The starting design is a helical minibinder of 92 residues, and its target is an NTP-binding protein from Pseudomonadota.

Target sequence: MSPADAQVLALQGPLTIASVGEWRERGRELARKGDLTIDLSAVTEADSAALAVLIDWLRTARGAGHTLTQRGMPGGLCSLAALYGVDELIPAQA

Starting design: MELKEKFLERVKELEEKIEKAKKDVKKKKGKLDDKLVKKLEKFKKASAKDVKAFLDKYGGKATPDDYDERIFVYRTLFDALVEIIEKKMKKQ

Predicted starting complex, target first:
């Protein structure tokens, strides 16, 4: 499958427990349909709910036979992923 | 029973699963096993700190759905960590 066929879901604004719901089903739908890149570069705030939704999308992609990667992950979110020991599950795109 | 007390019981159940996972890892001896136990200990500490912060900020106004969502976050993260640990143990 060509990398040119991968879709990009560009998130923006806060990605916290109050706001992840706006994105949850859209990300699931895209992850089911094909390879997906999550662009986090415009995310302004993130907590552990952001990690949970990313993992949910990753598992959705895997279940459908597709890949999921991310780019632009804020440093605070990277620190949270390491703190919970799940950073190696969330593949970074260079 | 208050929502906070029910939430704390569910957190305690998660902590018991964390301790069981540590015991399962310790049955397999080696330096990798020490690192894996440390990951589980770190997870337990991080989740306990998050629970305290959540209750301090929202405990007086959290709805049942807010508590359920917080538990979902912890379970999702714990299941992910267990997946990582199980893969590392199988590769030995």
């Amino acid at each position: 499958m060509s990398p040119a066929d991968a879709q990009v879901l560009a998130l923006q604004g806060p990605l916290t427990i109050a706001s992840v719901g706006e994105w949850r089903e859209r990300g699931r739908e895209l992850a089911r349909k094909g390879d997906l890149t999550i662009d986090l570069s415009a995310v302004t705030e993130a907590d552990s709910a952001a990690l949970a939704v990313l993992i949910d999308w990753l598992r959705t992609a895997r279940g459908a036979g597709h890949t999921l990667t991310q780019r632009g992950m804020p440093g605070g979110l990277c620190s949270l992923a390491a703190l919970y020991g799940v950073d190696e599950l969330i593949p970074a795109q260079a | 029973m208050e929502l906070k007390e029910k939430f704390l019981e569910r957190v305690k159940e998660l902590e018991e699963k964390i301790e069981k996972a540590k015991k399962d890892v310790k049955k397999k001896k080696g330096k990798l096993d020490d690192k894996l136990v440390k990951k589980l200990e770190k997870f337990k500490k991080a989740s306990a700190k998050d629970v305290k912060a959540f209750l301090d900020k929202y405990g007086g106004k959290a709805t049942p759905d807010d508590y359920d969502e917080r538990i979902f976050v912890y379970r999702t993260l714990f299941d992910a960590l267990v997946e990582i640990i199980e893969k590392k143990m199988k590769k030995q």

The binder's third helix makes most of the contacts. Its Val73, Thr76, Leu77, Ala80 and Ile84 lie along a largely nonpolar target surface that includes Ala49, Leu51, Ala52, Ile55, Val86 and Leu89, with salt bridges at either end. The second helix covers target Leu83 and Tyr84. All structures and binding effects described here are computed, and none has been measured.

Each mutant changes the binder and is compared with the baseline, the best design up to that point.

## Mutant 1: positions 69 and 81

Glu69→Val replaces a residue that rests on target Ile17 and pairs with target Arg24, while Leu81→Thr replaces one lying against target Gly85. In this mutant, the predicted interaction with the target is greatly weakened, and the starting design remains the baseline.

Both new side chains only graze the target, and binder Ala46 and Arg70 lose their contacts too. Short, β-branched residues may lack the reach needed here, though either mutation could be responsible.

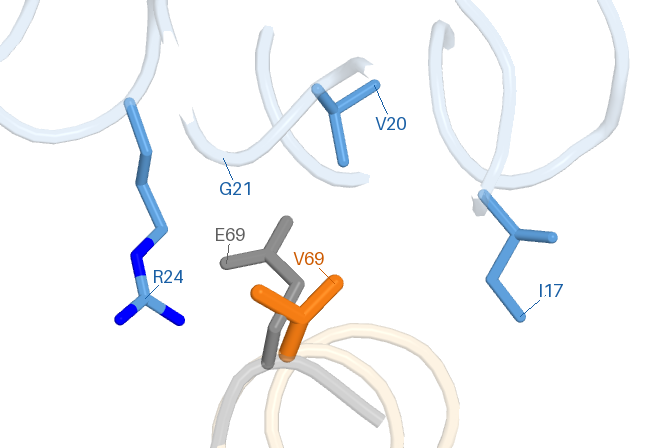
Glu69→Val near target Ile17, Val20, Gly21 and Arg24, with the old binder overlaid on the new pose, the old side chain gray, the new one orange and target residues blue. The close-ups each come from a single predicted structure, whose polar contacts are dashed; some don't hold up in repeat predictions, and the text doesn't count them.

## Mutant 2: positions 79 and 83

Asp79→Arg alters a residue with a backbone hydrogen bond to target Arg59, and Glu83→Asp shortens one that pairs with target Arg59 and Arg62. What they produce is essentially unaltered predicted binding, so the baseline stands.

Asp83 keeps the salt bridge to target Arg59 only. Arg79 lies against that same arginine, where added packing may offset the repulsion between like charges.

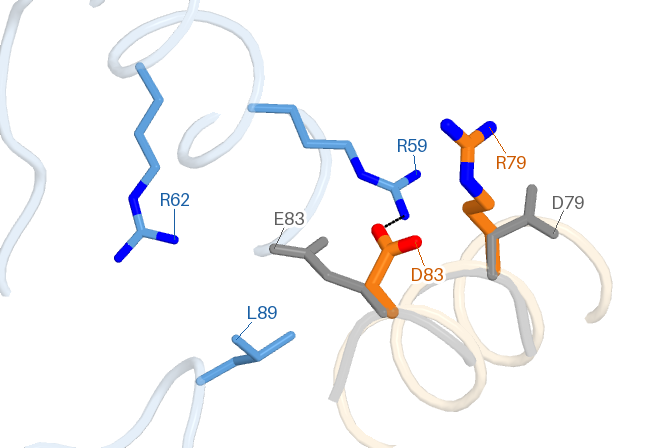
Glu83→Asp and Asp79→Arg beside target Arg59, Arg62 and Leu89.

## Mutant 3: positions 54 and 70

Phe54→Met changes a residue with no lasting target contact, and Arg70→Met removes a hydrogen bond donor to target Ser48. When these are introduced into the baseline, predicted binding is improved, and both are carried forward.

Both methionines settle against target Ile17, and Met54 also reaches target Asp47. Binder Asp66 joins them at the isoleucine, while binder Lys57 gains a salt bridge to target Glu45. Flexible nonpolar chains probably suit this greasy loop residue, although their separate contributions are unknown.

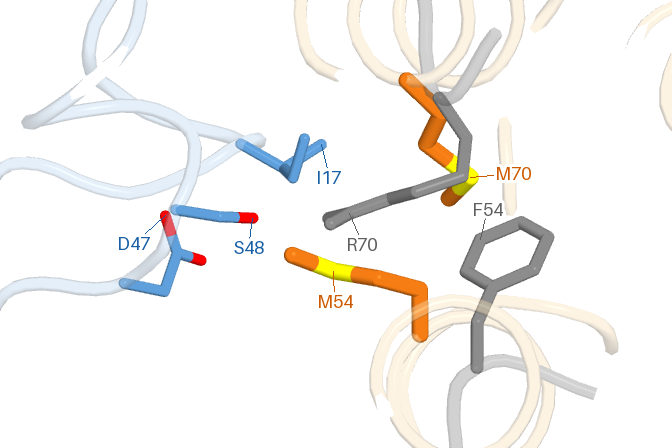
Arg70→Met and Phe54→Met with target Ile17, Asp47 and Ser48.

## Mutant 4: positions 76 and 80

Thr76→Ser removes a methyl group from a residue touching target Ala52 and Ile55. Ala80→Glu enlarges another neighbor of that isoleucine. Introducing the pair is expected to lower binding, and neither is kept.

Ser76 retains only a faint contact with target Ala52. Glu80 pairs with target Arg59 but also sits among target Ile55, Val86 and Leu89. Lost packing and a carboxylate in nonpolar surroundings could each outweigh the new salt bridge.

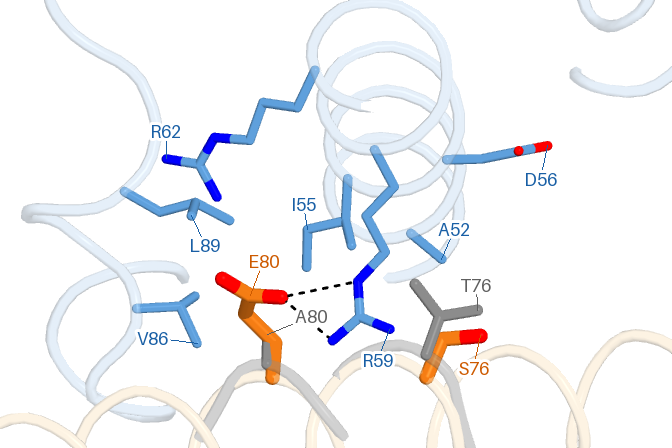
Ala80→Glu and Thr76→Ser with target Ala52, Ile55, Arg59, Val86 and Leu89.

## Mutant 5: positions 77 and 80

Leu77→Asn puts an amide where leucine meets target Leu51 and Tyr84, and Ala80→Leu adds bulk next to target Ile55. The mutant shows far poorer predicted binding and is dropped.

The model cannot place the binder reliably, so there are no new contacts to interpret. Polarity at 77 and crowding at 80 are both plausible causes.

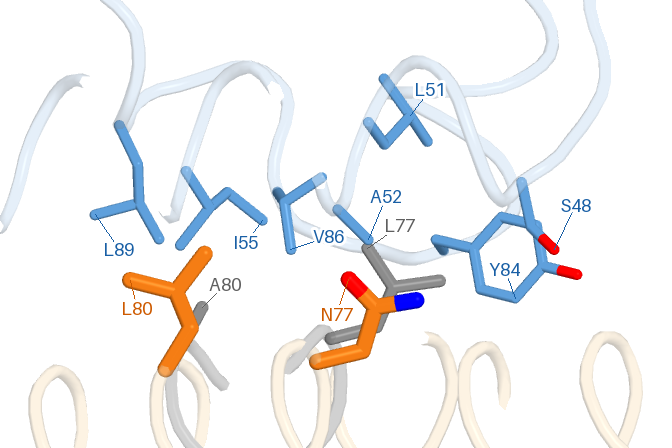
Ala80→Leu and Leu77→Asn with target Leu51, Ile55, Tyr84 and Val86.

## Mutant 6: positions 57 and 80

Lys57→Ile removes the partner of target Glu45, and Ala80→Gly removes the methyl group touching target Ile55. In this mutant, the modelled interaction is largely preserved, and the baseline is retained.

Ile57 makes no stable contact, and Gly80 only brushes target Arg59, Val86 and Leu89. The salt bridge therefore looks dispensable, and position 80 seems to tolerate getting smaller.

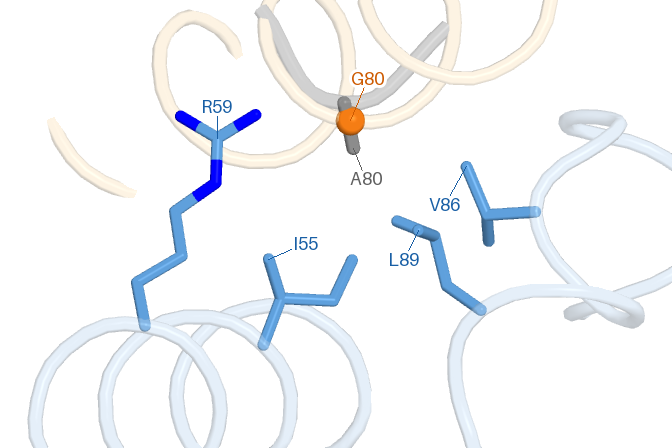
Ala80→Gly with target Ile55, Arg59, Val86 and Leu89.

## Mutant 7: positions 58 and 80

Tyr58→Leu replaces a ring resting on target Ile17, and Ala80→Leu again enlarges the residue facing target Ile55. The predicted result is much weaker binding, and both are discarded.

Leu58 no longer holds the target, and binder Asp66 also leaves target Ile17. Leu80 touches target Ile55, Val86 and Leu89, but binder Lys42 and Asp79 lose contacts. The leucine may prop the surfaces apart, though the lost tyrosine could matter as much.

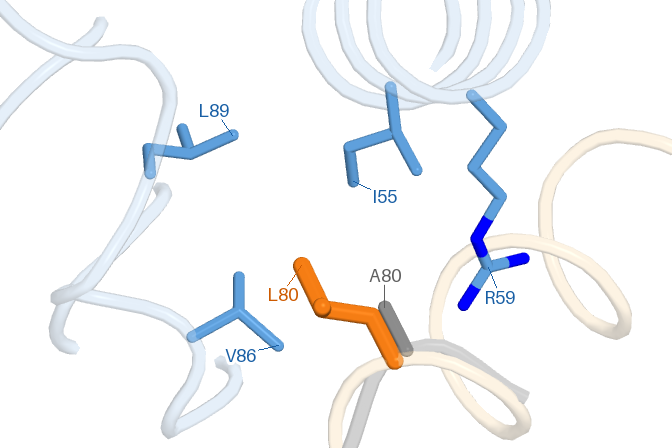
Ala80→Leu among target Ile55, Arg59, Val86 and Leu89.

## Mutant 8: positions 72 and 77

Phe72→Val shrinks a residue lying on target Asp56, and Leu77→His changes the one against target Leu51 and Tyr84. When both enter the baseline, computed binding is sharply weakened, so neither is adopted.

Val72 falls out of contact. His77 keeps the leucine's partners and adds hydrogen bonds to the backbone of target Ser48 and Ala52. These may not repay the cost of burying a polar ring, especially with the phenylalanine's packing gone.

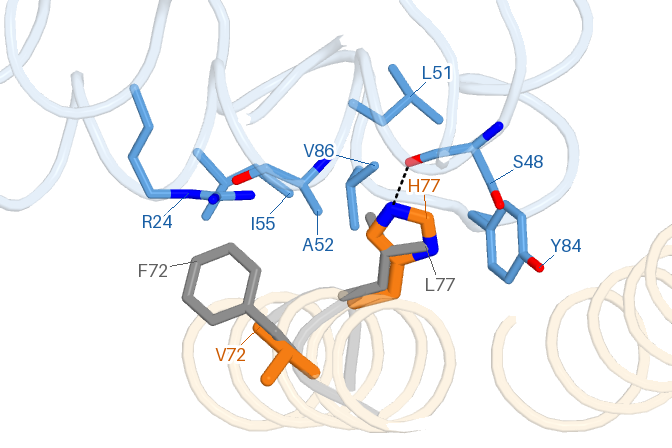
Leu77→His and Phe72→Val with target Ser48, Leu51, Ala52 and Tyr84.

## Mutant 9: positions 77 and 84

Leu77→Phe places an aromatic ring at the contact with target Leu51 and Tyr84. Ile84→Val trims a residue touching target Val86, Glu88 and Leu89. Introducing them is predicted to lower binding, leaving the baseline as it is.

Phe77 reaches further, to target Ser48, Ala52 and Ile55, but binder Ala80 loses that isoleucine and Val84 loses target Val86. A ring may be too bulky at 77, or valine too short at 84.

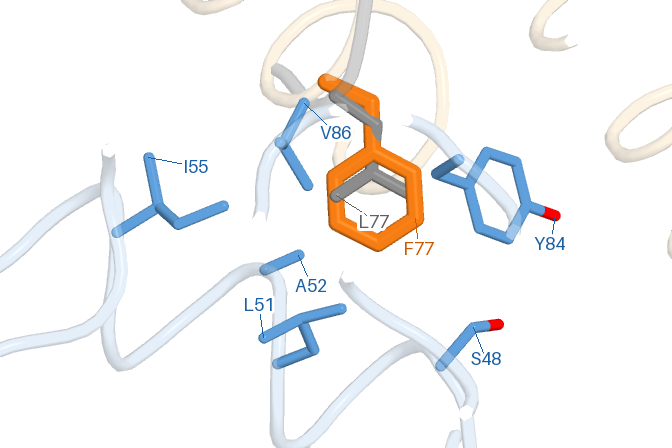
Leu77→Phe with target Ser48, Leu51, Ala52, Ile55 and Tyr84.

## Mutant 10: positions 66 and 74

Asp66→Tyr enlarges a neighbor of target Ile17, while Tyr74→Thr shrinks a residue that just skims target Ser48 and Tyr84. The mutant shows roughly unchanged predicted binding and is not taken forward.

Tyr66 covers target Ile17 and Ala18, and Thr74 makes no lasting contact. Binder Met70 meanwhile loses target Ile17, so the new ring may simply trade one contact for another.

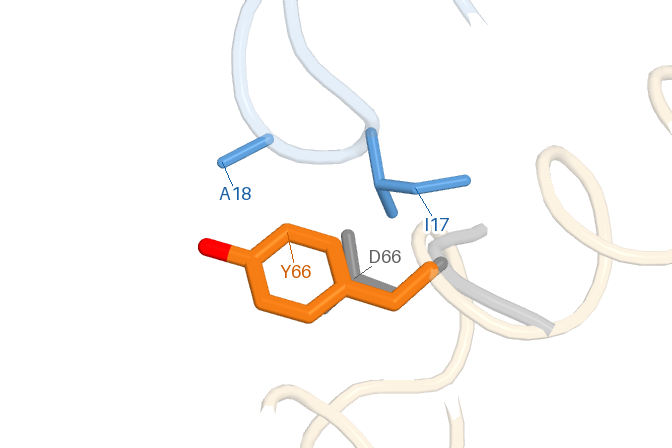
Asp66→Tyr beside target Ile17 and Ala18.

## Mutant 11: positions 46 and 54

Ala46→Trp alters a residue against target Leu83 and Tyr84, and Met54→Trp alters one against target Ile17 and Asp47. In this mutant, the computed interaction is weakened, and the baseline holds.

Despite their size, the tryptophans keep only target Leu83 and Ile17, respectively. Binder Lys57 and Tyr58 also disengage, suggesting that one or both rigid rings disturb how the second helix sits.

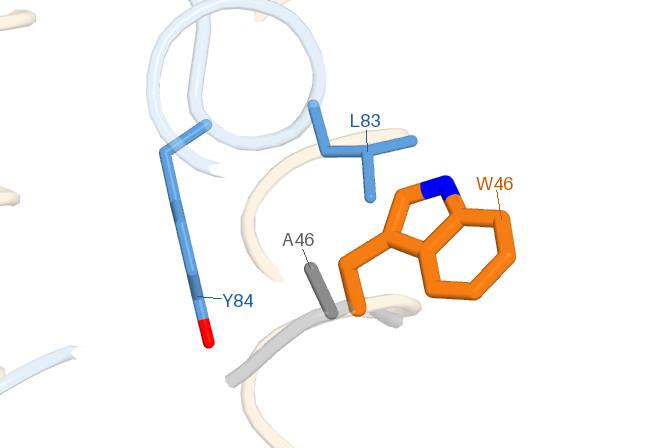
Ala46→Trp with target Leu83 and Tyr84.

## Mutant 12: positions 6 and 69

Lys6→Gln changes a first-helix residue with no regular target contact. Glu69→Leu replaces a residue that touches target Ile17 and Val20 and pairs with target Arg24. What they produce is tighter predicted binding, and this mutant becomes the baseline.

Leu69 gives up the salt bridge but lies against all of the same residues, and binder Phe72 gains target Arg24 and Val53. Gln6 still makes no contact, so the leucine is the likelier cause. It seems to supply a nonpolar surface with the reach that valine lacked in mutant 1.

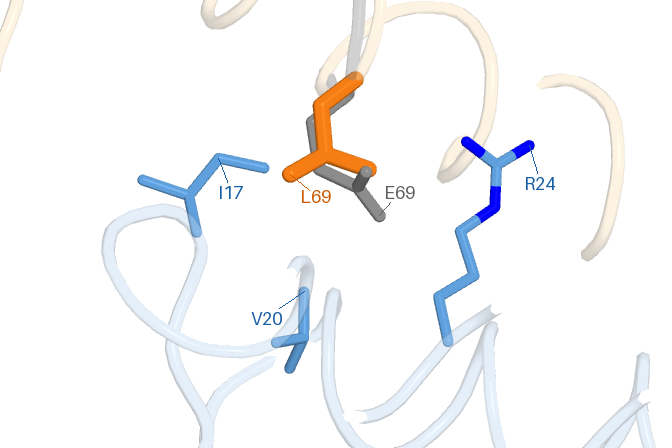
Glu69→Leu with target Ile17, Val20 and Arg24.

## Mutant 13: positions 39 and 43

Lys39→Gln changes a residue that now only grazes target Gly85, and Phe43→Tyr adds a hydroxyl to the ring against target Tyr84. When they are introduced, predicted binding is greatly weakened, and both are set aside.

Each keeps its predecessor's contact, and small shifts along the third helix do not explain so large a drop. One possibility is that the hydroxyl is poorly accommodated.

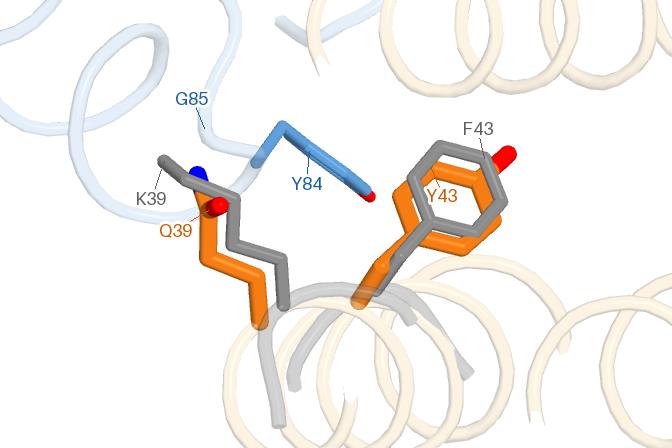
Phe43→Tyr and Lys39→Gln with target Tyr84 and Gly85.

## Mutant 14: positions 47 and 91

Ser47→Leu enlarges a residue in slight contact with target Tyr84, and Lys91→Ala shortens one with no persistent contact. Introducing them is expected to raise binding, and both join the baseline.

Leu47 still only skims the tyrosine, and Ala91 stays clear of the target. Elsewhere, binder Asp50 gains a hydrogen bond to target Tyr84, and binder Ala80 meets target Ile55 and Val86. The benefit may be indirect, since both new residues favor helices, but their own contacts do not account for it.

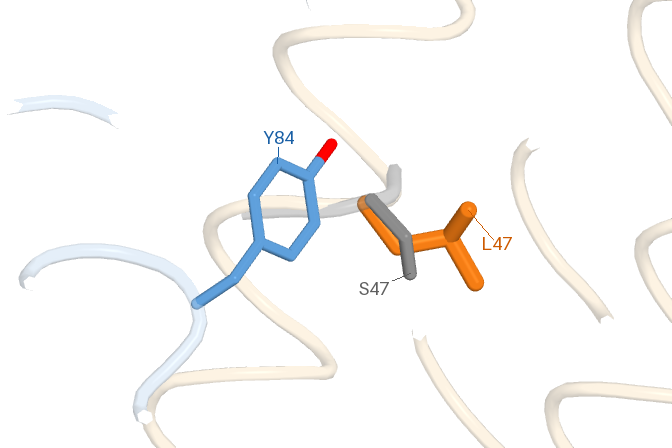
Ser47→Leu next to target Tyr84.

## Mutant 15: positions 43 and 83

Phe43→Leu removes the ring against target Tyr84. Glu83→Asn neutralizes a residue that pairs with target Arg59 and Arg62 and touches target Leu89. The mutant shows much poorer modelled binding and is dropped.

Leu43 still meets the tyrosine, but Asn83 loses its hold, and binder Lys88 no longer pairs with target Glu88. Since aspartate was tolerated at 83, the missing charge is a plausible cause. However, both mutants that replace Phe43 fare very badly, so that ring may matter too.

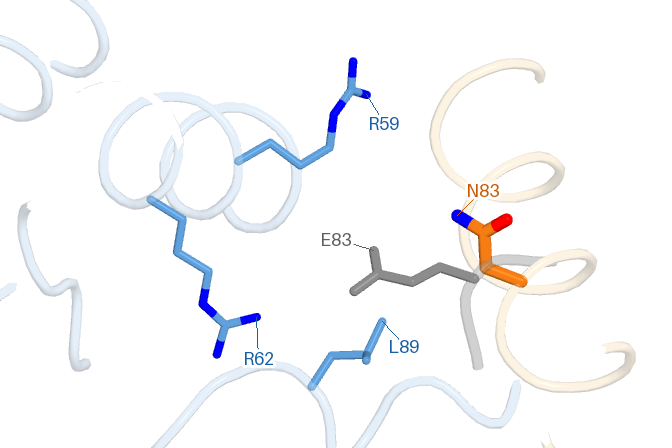
Glu83→Asn with target Arg59, Arg62 and Leu89.

## Mutant 16: positions 47 and 74

Leu47→Ala and Tyr74→Phe both trim residues that brush target Tyr84, with Tyr74 also near target Ser48. In this mutant, the predicted interaction is essentially preserved, and the baseline keeps Leu47 and Tyr74.

Both replacements remain in light contact with target Tyr84. Neither the leucine's bulk nor the hydroxyl appears necessary, which fits an indirect effect in mutant 14.

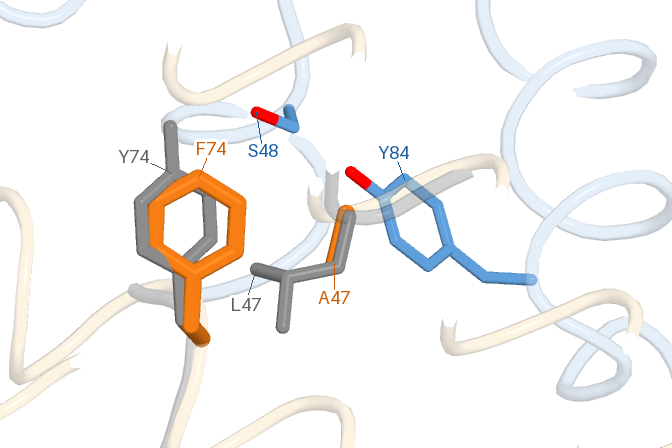
Tyr74→Phe and Leu47→Ala with target Ser48 and Tyr84.

## Mutant 17: positions 39 and 46

Lys39→Val replaces a marginal neighbor of target Gly85, and Ala46→Leu enlarges the residue on target Leu83 and Tyr84. Together they produce nearly unaltered predicted binding and are not adopted.

Val39 makes no stable contact, while Leu46 keeps both of the alanine's partners, as tryptophan did not. Position 46 seems to have room for moderate bulk without rewarding it.

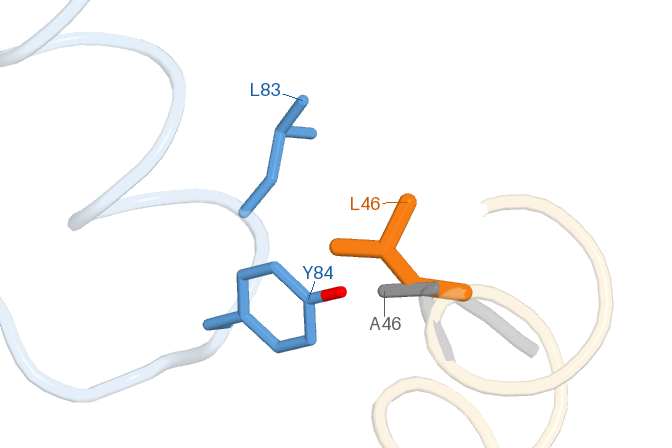
Ala46→Leu against target Leu83 and Tyr84.

## Mutant 18: positions 39 and 80

Lys39→His changes the residue grazing target Gly85, and Ala80→Tyr puts a large ring where alanine meets target Ile55 and Val86. When both are introduced, computed binding is weakened, so the baseline stays.

His39 forms a hydrogen bond to the backbone of target Gly85. Tyr80 forms another to that of target Leu89 and extends to target Leu58. Yet binder Leu77, Glu83 and Ile84 all lose contacts, suggesting again that bulk at 80 displaces its neighbors.

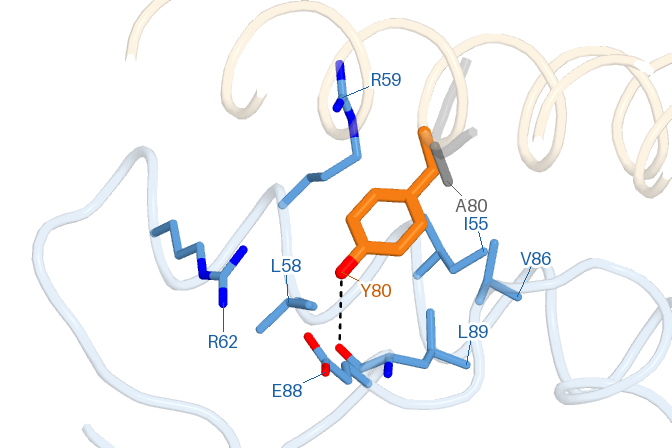
Ala80→Tyr among target Ile55, Leu58, Val86 and Leu89.

## Mutant 19: positions 42 and 73

Lys42→Phe replaces a residue lying on target Leu83, and Val73→Trp enlarges one seated on target Ser48, Ala49 and Ala52. Introducing them is predicted to lower binding, and neither is kept.

Phe42 makes only a glancing contact. Trp73 spreads to target Val20, Arg24 and Val53, while binder Phe72 loses target Arg24 and Asp56. The tryptophan may be competing with its neighbor for space, though weaker packing at 42 could contribute.

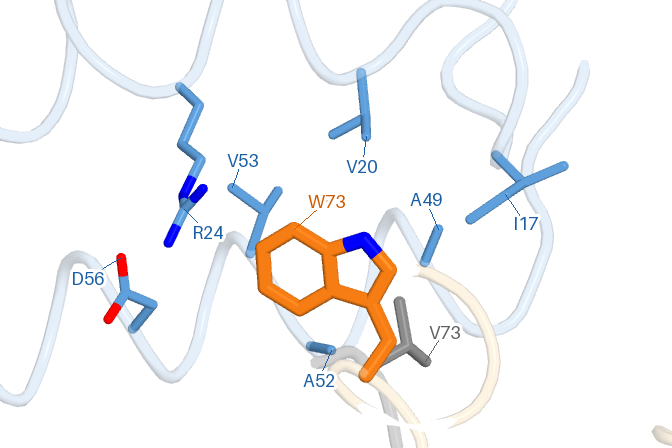
Val73→Trp with target Val20, Arg24, Ala49, Ala52 and Val53.

## The resulting design

The best design overall is mutant 14, which carries Lys6→Gln, Ser47→Leu, Phe54→Met, Glu69→Leu, Arg70→Met and Lys91→Ala. Its predicted binding is far better than that of the starting design, and its interface is modelled with confidence.

Final design: MELKEQFLERVKELEEKIEKAKKDVKKKKGKLDDKLVKKLEKFKKALAKDVKAMLDKYGGKATPDDYDLMIFVYRTLFDALVEIIEKKMKAQ

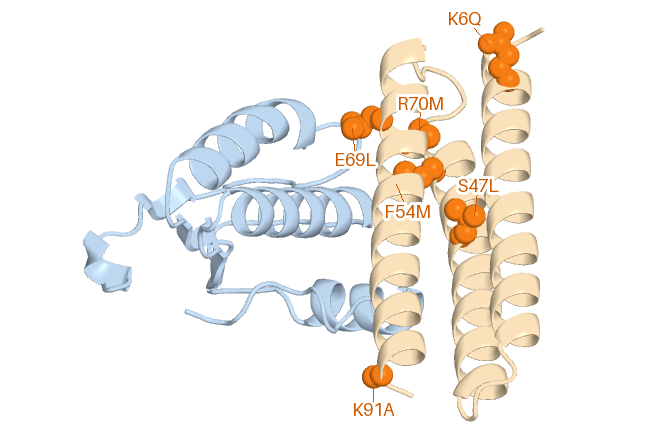
The whole final complex, with the target pale blue, the binder pale orange and side chains that differ from the start shown as orange spheres.

## What the target wants

Because the mutations come in pairs, preferences at single positions are inferences. The predictions favor nonpolar cover over target Ile17 and Val20, supplied by binder Met54, Leu69 and Met70 alongside Tyr58. Side chains here appear to need reach, and good packing can be worth giving up a salt bridge or hydrogen bond.

Along the third helix, they favor a close fit to the surface around target Leu51, Ala52, Ile55 and Val86: compact Val73 and Thr76, aliphatic Leu77, a very small residue at 80, and Ile84. They also favor keeping binder Phe72 by target Arg24 and Asp56, Phe43 against target Tyr84, and an acid at binder position 83 facing target Arg59 and Arg62. Binder positions 47, 57, 66 and 74 look more permissive.

The changes to avoid, by these predictions, are anything larger than alanine at 80, polar or aromatic residues at 77, and tryptophan at 46, 54 or 73. Such residues often make new contacts of their own, but the designs that fare best in the models keep the neighboring side chains seated as well.